Variants of an antibody Fv against zebrafish Ly6/PLAUR domain-containing protein 6

The starting design was an antibody Fv set against a surface made mostly of loops on Ly6/PLAUR domain-containing protein 6 from Danio rerio. Every structure here was computed, and every verdict on binding is a prediction from the modelled interface, not a measurement.

Target: VQSRDFTEKDIIFLHPSTTPYPGGFKCFTCEDAPDNYECNRWAPDLYCPRESRYCYTHHKMSWDGNTVSVTKRCVPLEDCLQTGCSDIDHEGNRVCTACCEGNICNLPLPRNETDAIFSTTSPINRS

Starting design: VH: QVQLQESGPGLVKPSQTLSLTCSFSGFSLDDEDIGVGWIRQPSGKGLEWLAYIKYEDRKVYNPSLKSRLTISKDTSKNQVSLKITSVTAADTAVYFCARAYHDNADYWGQGTLVTVSS VL: DIQMTQSTSSLSASVGDRVTITCRASQRIYGYLAWYQQKPGKAVKLLIYYADILQSGVPSRFSGSGSGTDYTLTISSLQQEDFATYFCQQVLSKHYTFGQGTKLEIK

Modelled complex:
């Protein structure tokens, strides 16, 4: 079955008169996709509900760095407090998680501690 | 000004194909955030989402029924159609079409009753 | 599939009462929940979407709340025209599912 891929012309320009609440935004979403292409194929068509202010990515990799699964969704702050990478066994398989703030900001996959971070435009903590 | 109206056969014999048409006005399927879908309600029972379709021909089907469902659109006529094959008495219901805005059904038709009977 | 449960099938209340209708999802739905009102002989109306956003044209006595798996619709001062059946729906999954409905009867 053919599906339509996300393209640059599918980038949603958020217009205040059509958003369901001020500051509404969209994230890429998928559950257990085999890779980033399959996860991002659909243009985001749902806004994040008010309480889910961040875009989340969960990237599971095998020891050789190949993608095993990808999950993306809108999440609340509590799901973003432990971003980073962790080993899931002693064979070198691992998971990296990242969160970001902003419309469709979670397009790329986190692969290491440098990019498995919580990126925000607003300070979470003082100094 | 958004209006949707269902039309269908009223009575269908078992094993035949049920064909429904939704005619709408006050909007067009030219926005990625807008779709048209079908929901049914058997007498005295709850609502069951069947399928919807968007501008770029993106289609979503109820997985328990997807082998029997076909949704299609005719944008020049502002119409969306649903076909259900191999109907049984279990398909007797009121069928609604609705506009979906961000997957929330914000405008509904009045519904059309379809009875499957010999 | 995500199952939506409305544990109360029928509820009686008087005009002026505060009424709460509940809906539970079988898993977290992150606020992707809508509430609908159905009256006999009339088109179904969307009341609330994304858990707590009031649809345009819906009276302010209706409100939604909840998170995780537990969501509520509240009518703050019940009016004669509010007797109807109320359905919740999850829209997180592309396989949209509705609750069984709660029939609100006015004494």
């Amino acid at each position: 079955v053919q599906s339509r891929d996300f393209t640059e012309k599918d980038i949603i320009f958020l217009h205040p008169s059509t958003t369901p609440y001020p500051g509404g935004f969209k994230c890429f979403t998928c559950e257990d996709a085999p890779d980033n292409y399959e996860c991002n194929r659909w243009a985001p068509d749902l806004y994040c509900p008010r309480e889910s202010r961040y875009c989340y990515t969960h990237h599971k990799m095998s020891w050789d760095g190949n993608t095993v699964s990808v999950t993306k969704r809108c999440v609340p702050l509590e799901d973003c407090l432990q971003t980073g990478c962790s080993d899931i066994d002693h064979e070198g398989n691992r998971v990296c998680t990242a969160c970001c703030e902003g419309n469709i900001c979670n397009l790329p996959l986190p692969r290491n501690e440098t990019d498995a971070i919580f990126s925000t435009t607003s300070p979470i903590n003082r100094s | 000004q958004v209006q949707l109206q269902e039309s269908g056969p009223g009575l269908v014999k078992p094993s035949q194909t049920l064909s429904l048409t939704c005619s709408f006005s006050g909007f067009s399927l030219d926005d990625e955030d807008i779709g048209v879908g079908w929901i049914r309600q058997p007498s005295g029972k709850g609502l069951e989402w069947l399928a919807y379709i968007k501008y770029e021909d993106r289609k979503v089907y109820n997985p328990s029924l997807k082998s029997r469902l076909t949704i299609s659109k005719d944008t020049s006529k502002n119409q969306v159609s649903l076909k259900i094959t191999s109907v049984t008495a279990a398909d007797t219901a009121v069928y609604f079409c609705a506009r979906a805005y961000h997957d929330n059904a914000d405008y509904w038709g009045q519904g059309t009753l379809v009875t499957v009977s010999s | 599939d995500i199952q939506m449960t409305q544990s109360t099938s029928s509820l009686s209340a008087s005009v002026g009462d505060r009424v709460t209708i509940t809906c539970r999802a079988s898993q977290r739905i992150y606020g992707y929940l809508a509430w609908y009102q159905q009256k006999p002989g009339k088109a179904v109306k969307l009341l609330i979407y994304y858990a707590d956003i009031l649809q345009s044209g819906v009276p302010s006595r209706f409100s939604g709340s909840g998170s995780g798996t537990d969501y509520t619709l509240t009518i703050s001062s019940l009016q004669q025209e509010d007797f109807a059946t109320y359905f919740c729906q999850q829209v997180l999954s592309k396989h949209y599912t509705f609750g069984q409905g709660t029939k609100l009867e006015i004494k």

Numbering runs sequentially along each chain and follows no antibody scheme. Binder residues carry VH or VL, and unprefixed residues belong to the target.

VH made largely charged contacts: VH K54 and VH R58 formed salt bridges with D45, and VH D33 with K26. VL supplied aromatic packing, with VL Y32 and VL Y50 around Y47 and P49, and VL Y30 against R73, V75 and P76. VL R28 paired with D79, and VL D52 with R50. Each mutant was built on, and compared with, the best design so far, called the template.

The first mutation was VH H102→Q, in CDR-H3, and the predicted hold on the target was neither tighter nor looser. Histidine had rested against Y47 and hydrogen-bonded to the backbone of D45. Glutamine kept only the packing, which suggested that the hydrogen bond added little. The template was unchanged.

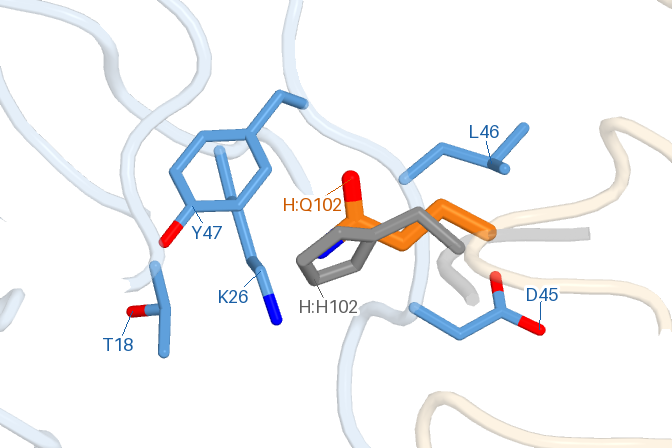
VH H102→Q, with the old side chain gray, the new one orange, and target residues including D45 and Y47 blue. Throughout, dashed lines are the polar contacts of just the one model drawn; the text follows the consensus of the predictions, so the two can differ.

Combining VH H102→Q with VL L92→H left a slightly stronger predicted binder. The glutamine again lay against Y47, while the CDR-L3 histidine grazed R73, where leucine had made no lasting contact. Since the glutamine alone had been neutral, the small gain probably depended on the histidine. Both mutations entered the template.

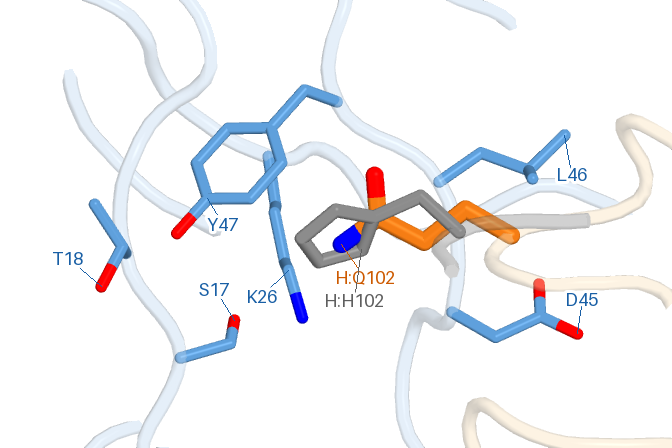
VH H102→Q beside target T18, D45, L46 and Y47.

With VL H92→E, predicted binding came out weaker than for the template. Glutamate turned the light touch on R73 into a salt bridge, but VL R28 lost a bridge to E78 and VL Y30 lost its packing on V75. The new charge pair may have cost more in neighbouring contacts than it returned, and the histidine stayed.

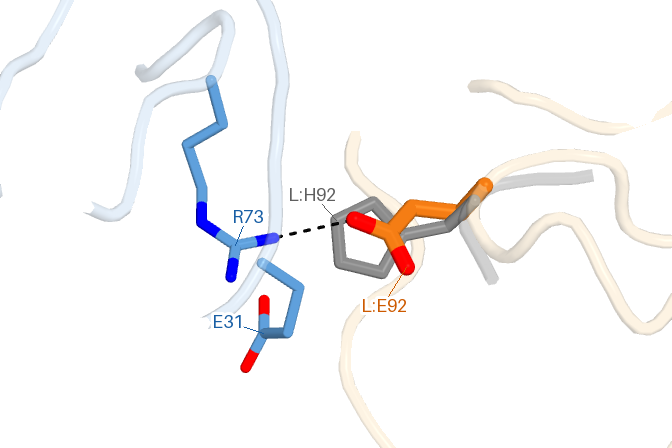
VL H92→E beside target E31 and R73.

Next came VH E56→D, in CDR-H2, and the modelled hold was slightly tighter. In the template, glutamate had only brushed W42. The shorter aspartate packed against that ring, although it also sat near the like charge of D45. The packing seemed to outweigh the repulsion, and the mutation was carried forward.

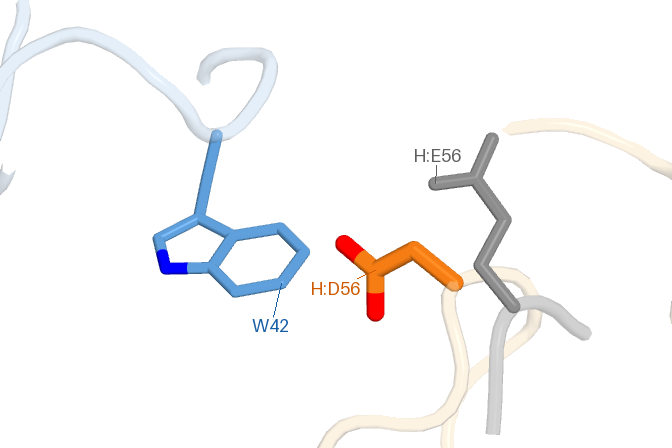
VH E56→D beside target W42.

VH Y101→H together with VL Y32→W left a weaker predicted binder. The VH mutation removed a faint contact with T18. In VL, tryptophan spread beyond L46 and P49 onto Y47, C48 and C74, but gave up tyrosine's hydrogen bond to the Y47 backbone. The bridge from VH D33 to K26 also disappeared. Broader packing apparently did not repay these losses, though neither mutation was tested alone.

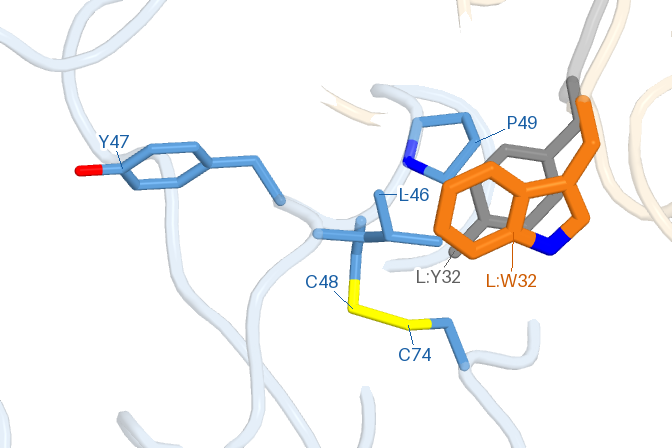
VL Y32→W among target L46, Y47, C48, P49 and C74.

With VH N104→G and VL S93→F, computed binding fell below that of the template. Neither original residue had a lasting target contact, nor did the glycine. Phenylalanine reached C30, E31 and R73, while VH Q102 came away from Y47. Glycine may have loosened CDR-H3, or the ring may have shifted the fit; this pair could not separate the two.

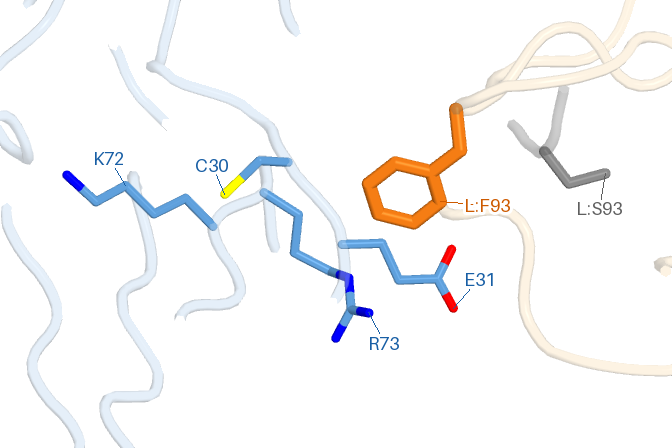
VL S93→F near target C30, E31, K72 and R73.

The next mutation was VH D103→G, in CDR-H3, and the predicted hold was tighter. Aspartate had packed against L46 while placing its negative charge close to D45. Glycine only skimmed those residues, so relief of repulsion was the likely benefit. Elsewhere, VH E32 gained contact with H15 and a salt bridge to K26. This mutant became the template.

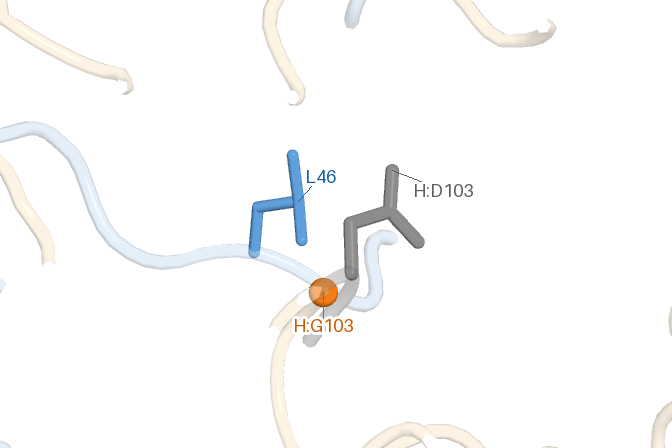
VH D103→G beside target L46.

VH D31→T with VL K94→Q made the Fv a weaker binder in the model. The CDR-H1 aspartate had leaned on H15, whereas threonine found no regular partner, and neighbouring VH E32 lost its bridge to K26. Neither lysine nor glutamine at VL 94 engaged the target steadily, so the contacts pointed tentatively to the VH mutation.

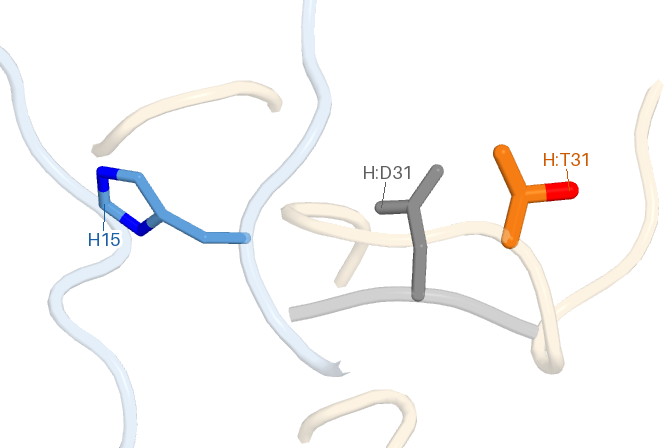
VH D31→T beside target H15.

With VH E32→Y, predicted binding came out about equal to the template's. Glutamate had packed against L14, H15 and A43, hydrogen-bonded to the H15 backbone and paired with K26. Tyrosine exchanged all this for packing on F13. Either the ring compensated or the glutamate's contacts were worth less than they looked. The template kept its glutamate.

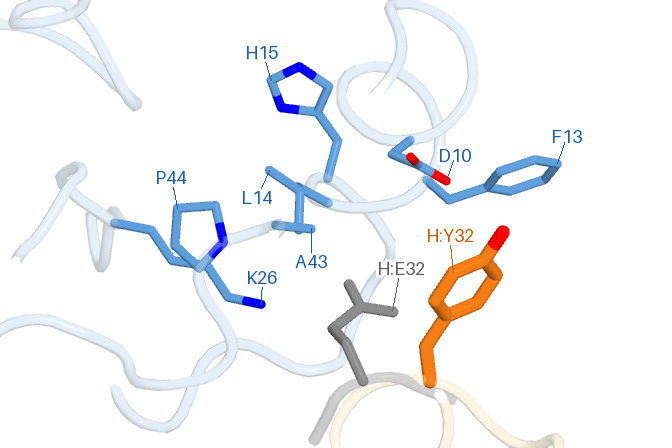
VH E32→Y near target F13, L14, H15, K26 and A43.

Another mutant combined VH E32→F with VH R58→M, and its computed hold was neither tighter nor looser. Phenylalanine retained only the packing on H15. Methionine stayed against W42 but could not replace arginine's salt bridge to D45. New contacts from VH Y55 and VH D56 to A43 may have offset the lost charge pairs. Neither mutation was kept.

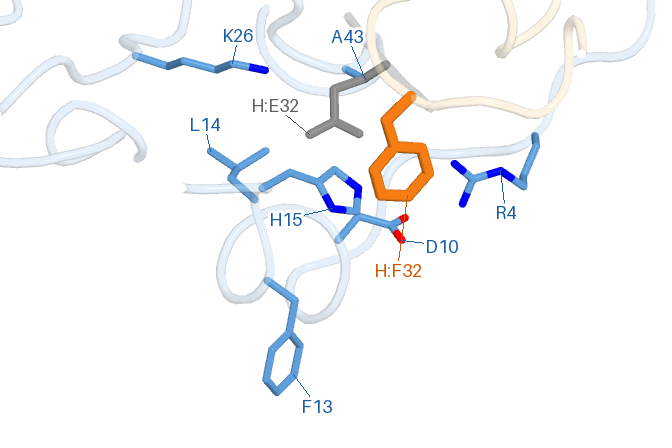
VH E32→F near target L14, H15, K26 and A43.

VL R28→Y with VL D52→W left a far weaker predicted binder. Arginine had paired with the acidic helix residues E78 and D79, and aspartate with R50. Neutral aromatic side chains could supply neither charge. The mutant could not be placed reliably on the target, so its new contacts were unknown.

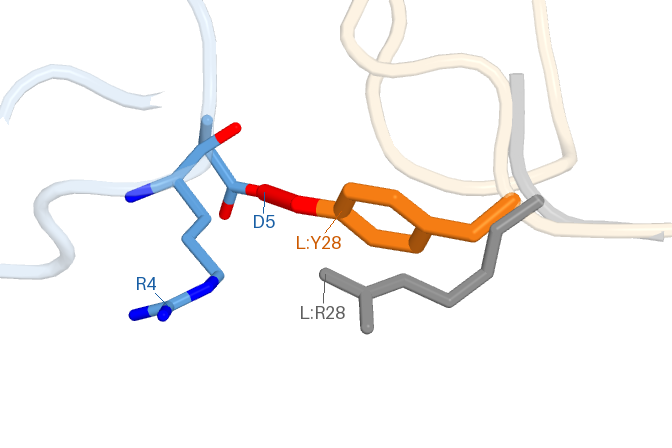
VL R28→Y with target R4 and D5, the old binder laid onto the new pose.

With VH Q102→L and VL V91→Y, modelled binding came out far weaker than for the template. Leucine still lay against Y47 but lost the hydrogen bond that glutamine now made to the T18 backbone. Tyrosine packed against L46, which valine had scarcely reached, and VH E32 lost H15 and K26. The missing hydrogen bond or crowding near L46 could have contributed, but the contacts did not clearly explain so large a drop.

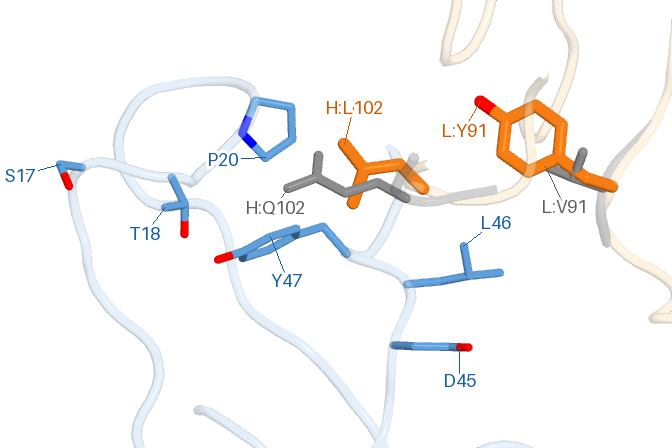
VH Q102→L and VL V91→Y around target T18, L46 and Y47.

For VH Y55→T, in CDR-H2, the predicted hold was about unchanged. Tyrosine had made only glancing contact with H15, and threonine made none that persisted, so the ring appeared dispensable. VH E32 moved from H15 and K26 toward R4 and I12 without evident net cost. The template stayed as it was.

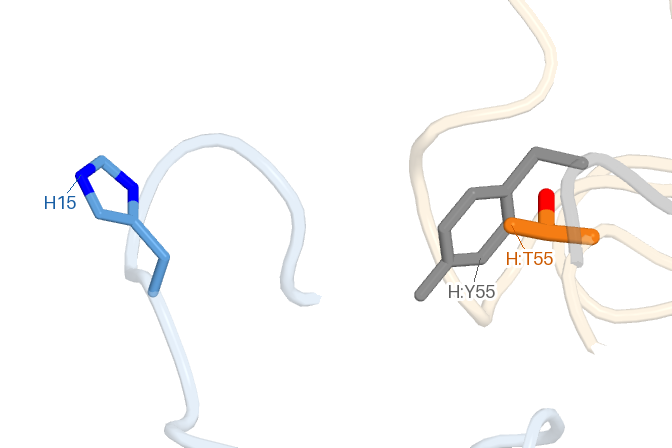
VH Y55→T beside target H15.

VH E32→H left a roughly equal predicted binder and was not adopted. Histidine merely brushed L14, giving up glutamate's contacts with H15, K26 and A43. Together with the tyrosine and phenylalanine mutants, this suggested that a position can look busy in a structure without its particular side chain being needed.

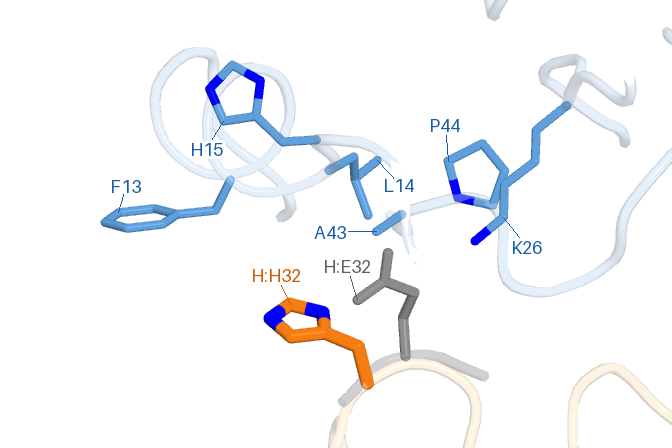
VH E32→H near target L14, H15, K26 and A43.

With VL K94→Q alone, computed binding was about level with the template, which was retained. Neither side chain had a steady partner on the target. The earlier loss with VH D31→T and VL K94→Q therefore probably depended on the threonine, perhaps through the missing contact with H15.

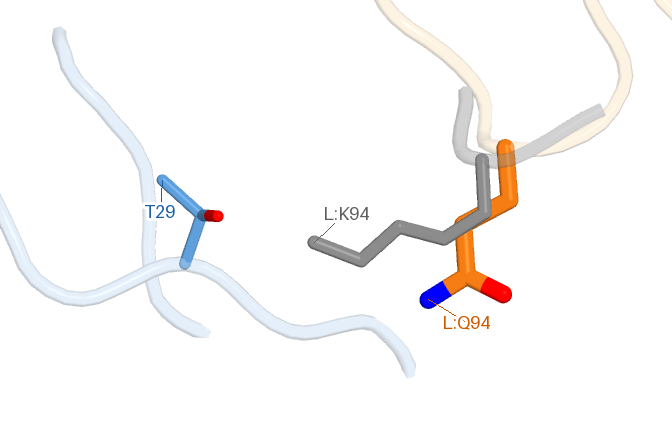
VL K94→Q with target T29.

The next pair was VH E32→D and VL S93→F, and the predicted hold was looser. Aspartate lost glutamate's contacts and lay near the like charge of D10, while phenylalanine this time found no lasting partner. Repulsion was possible, although VH E32 had approached D10 in the neutral VH Y55→T mutant too. Both mutants carrying VL S93→F had fared worse, which made it a suspect without isolating it.

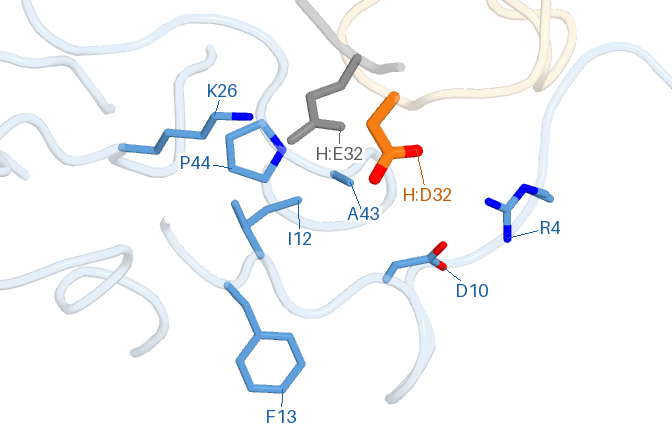
VH E32→D near target R4, D10, K26 and A43.

VL Y30→D, in CDR-L1, left a much weaker binder by prediction. The tyrosine had lain across R73, V75 and P76. Aspartate lost that packing and brought a negative charge close to E51 and D79. It probably paid both for uncovering a largely nonpolar patch and for placing an acid among acids.

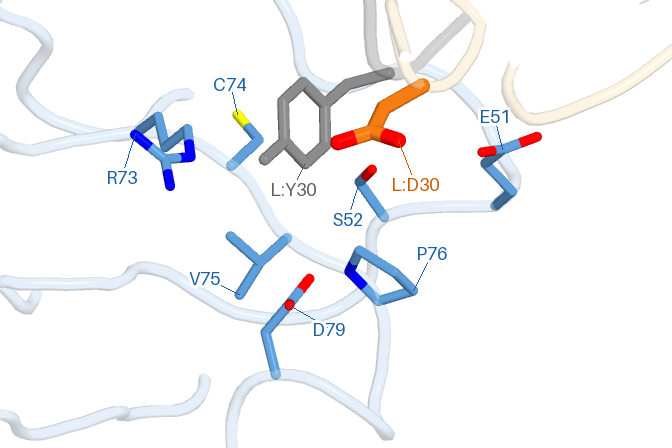
VL Y30→D among target E51, R73, V75, P76 and D79.

With VL R28→Y alone, predicted binding came out far weaker than for the template. Tyrosine could not reproduce arginine's salt bridges to E78 and D79, and again no trustworthy placement on the target emerged. This mutation was thus enough for a large loss, while the separate effect of VL D52→W remained unknown.

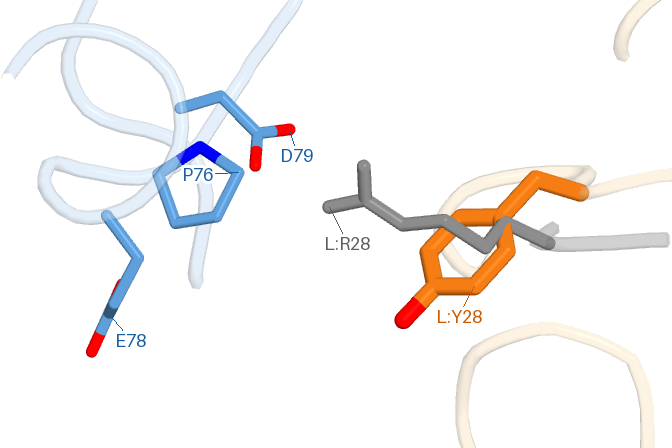
VL R28→Y with target P76, E78 and D79.

The best design of the series carried VH E56→D, VH H102→Q, VH D103→G and VL L92→H. Its predicted binding was far better than that of the starting design, and its interface was modelled with confidence.

Final design: VH: QVQLQESGPGLVKPSQTLSLTCSFSGFSLDDEDIGVGWIRQPSGKGLEWLAYIKYDDRKVYNPSLKSRLTISKDTSKNQVSLKITSVTAADTAVYFCARAYQGNADYWGQGTLVTVSS VL: DIQMTQSTSSLSASVGDRVTITCRASQRIYGYLAWYQQKPGKAVKLLIYYADILQSGVPSRFSGSGSGTDYTLTISSLQQEDFATYFCQQVHSKHYTFGQGTKLEIK

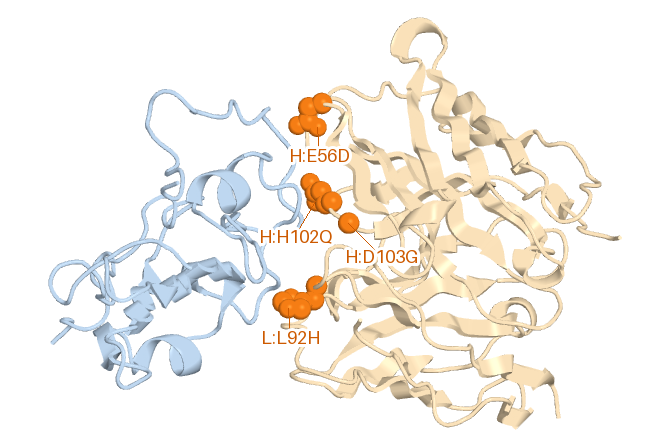
The whole final complex, with the target pale blue, the binder pale orange, and side chains that differ from the start as orange spheres.

The predictions most clearly favored a positive side chain at VL 28, facing E78 and D79, and an aromatic ring at VL 30, covering R73, V75 and P76. The best design also kept VL Y32 and VL Y50 hydrogen-bonded to the Y47 backbone, and VL D52 paired with R50, although none was tested alone. Around D45 it retained the basic VH K54 and VH R58, and the predictions preferred glycine to aspartate at VH 103. Smaller preferences were for aspartate at VH 56, against W42, and histidine at VL 92, near R73. Less direct evidence supported aspartate at VH 31 and a polar residue able to pack on Y47 at VH 102. VH 32, VH 55 and VL 94 tolerated substitution.

The predictions argued against replacing the VL 28 charge with a ring, against acids at VL 30 or VL 92 and, from paired mutations only, against larger aromatic side chains at VL 32, VL 91 and VL 93. Overall they favored charges suited to the target's acidic patches and intact tyrosine packing over simply adding contacts.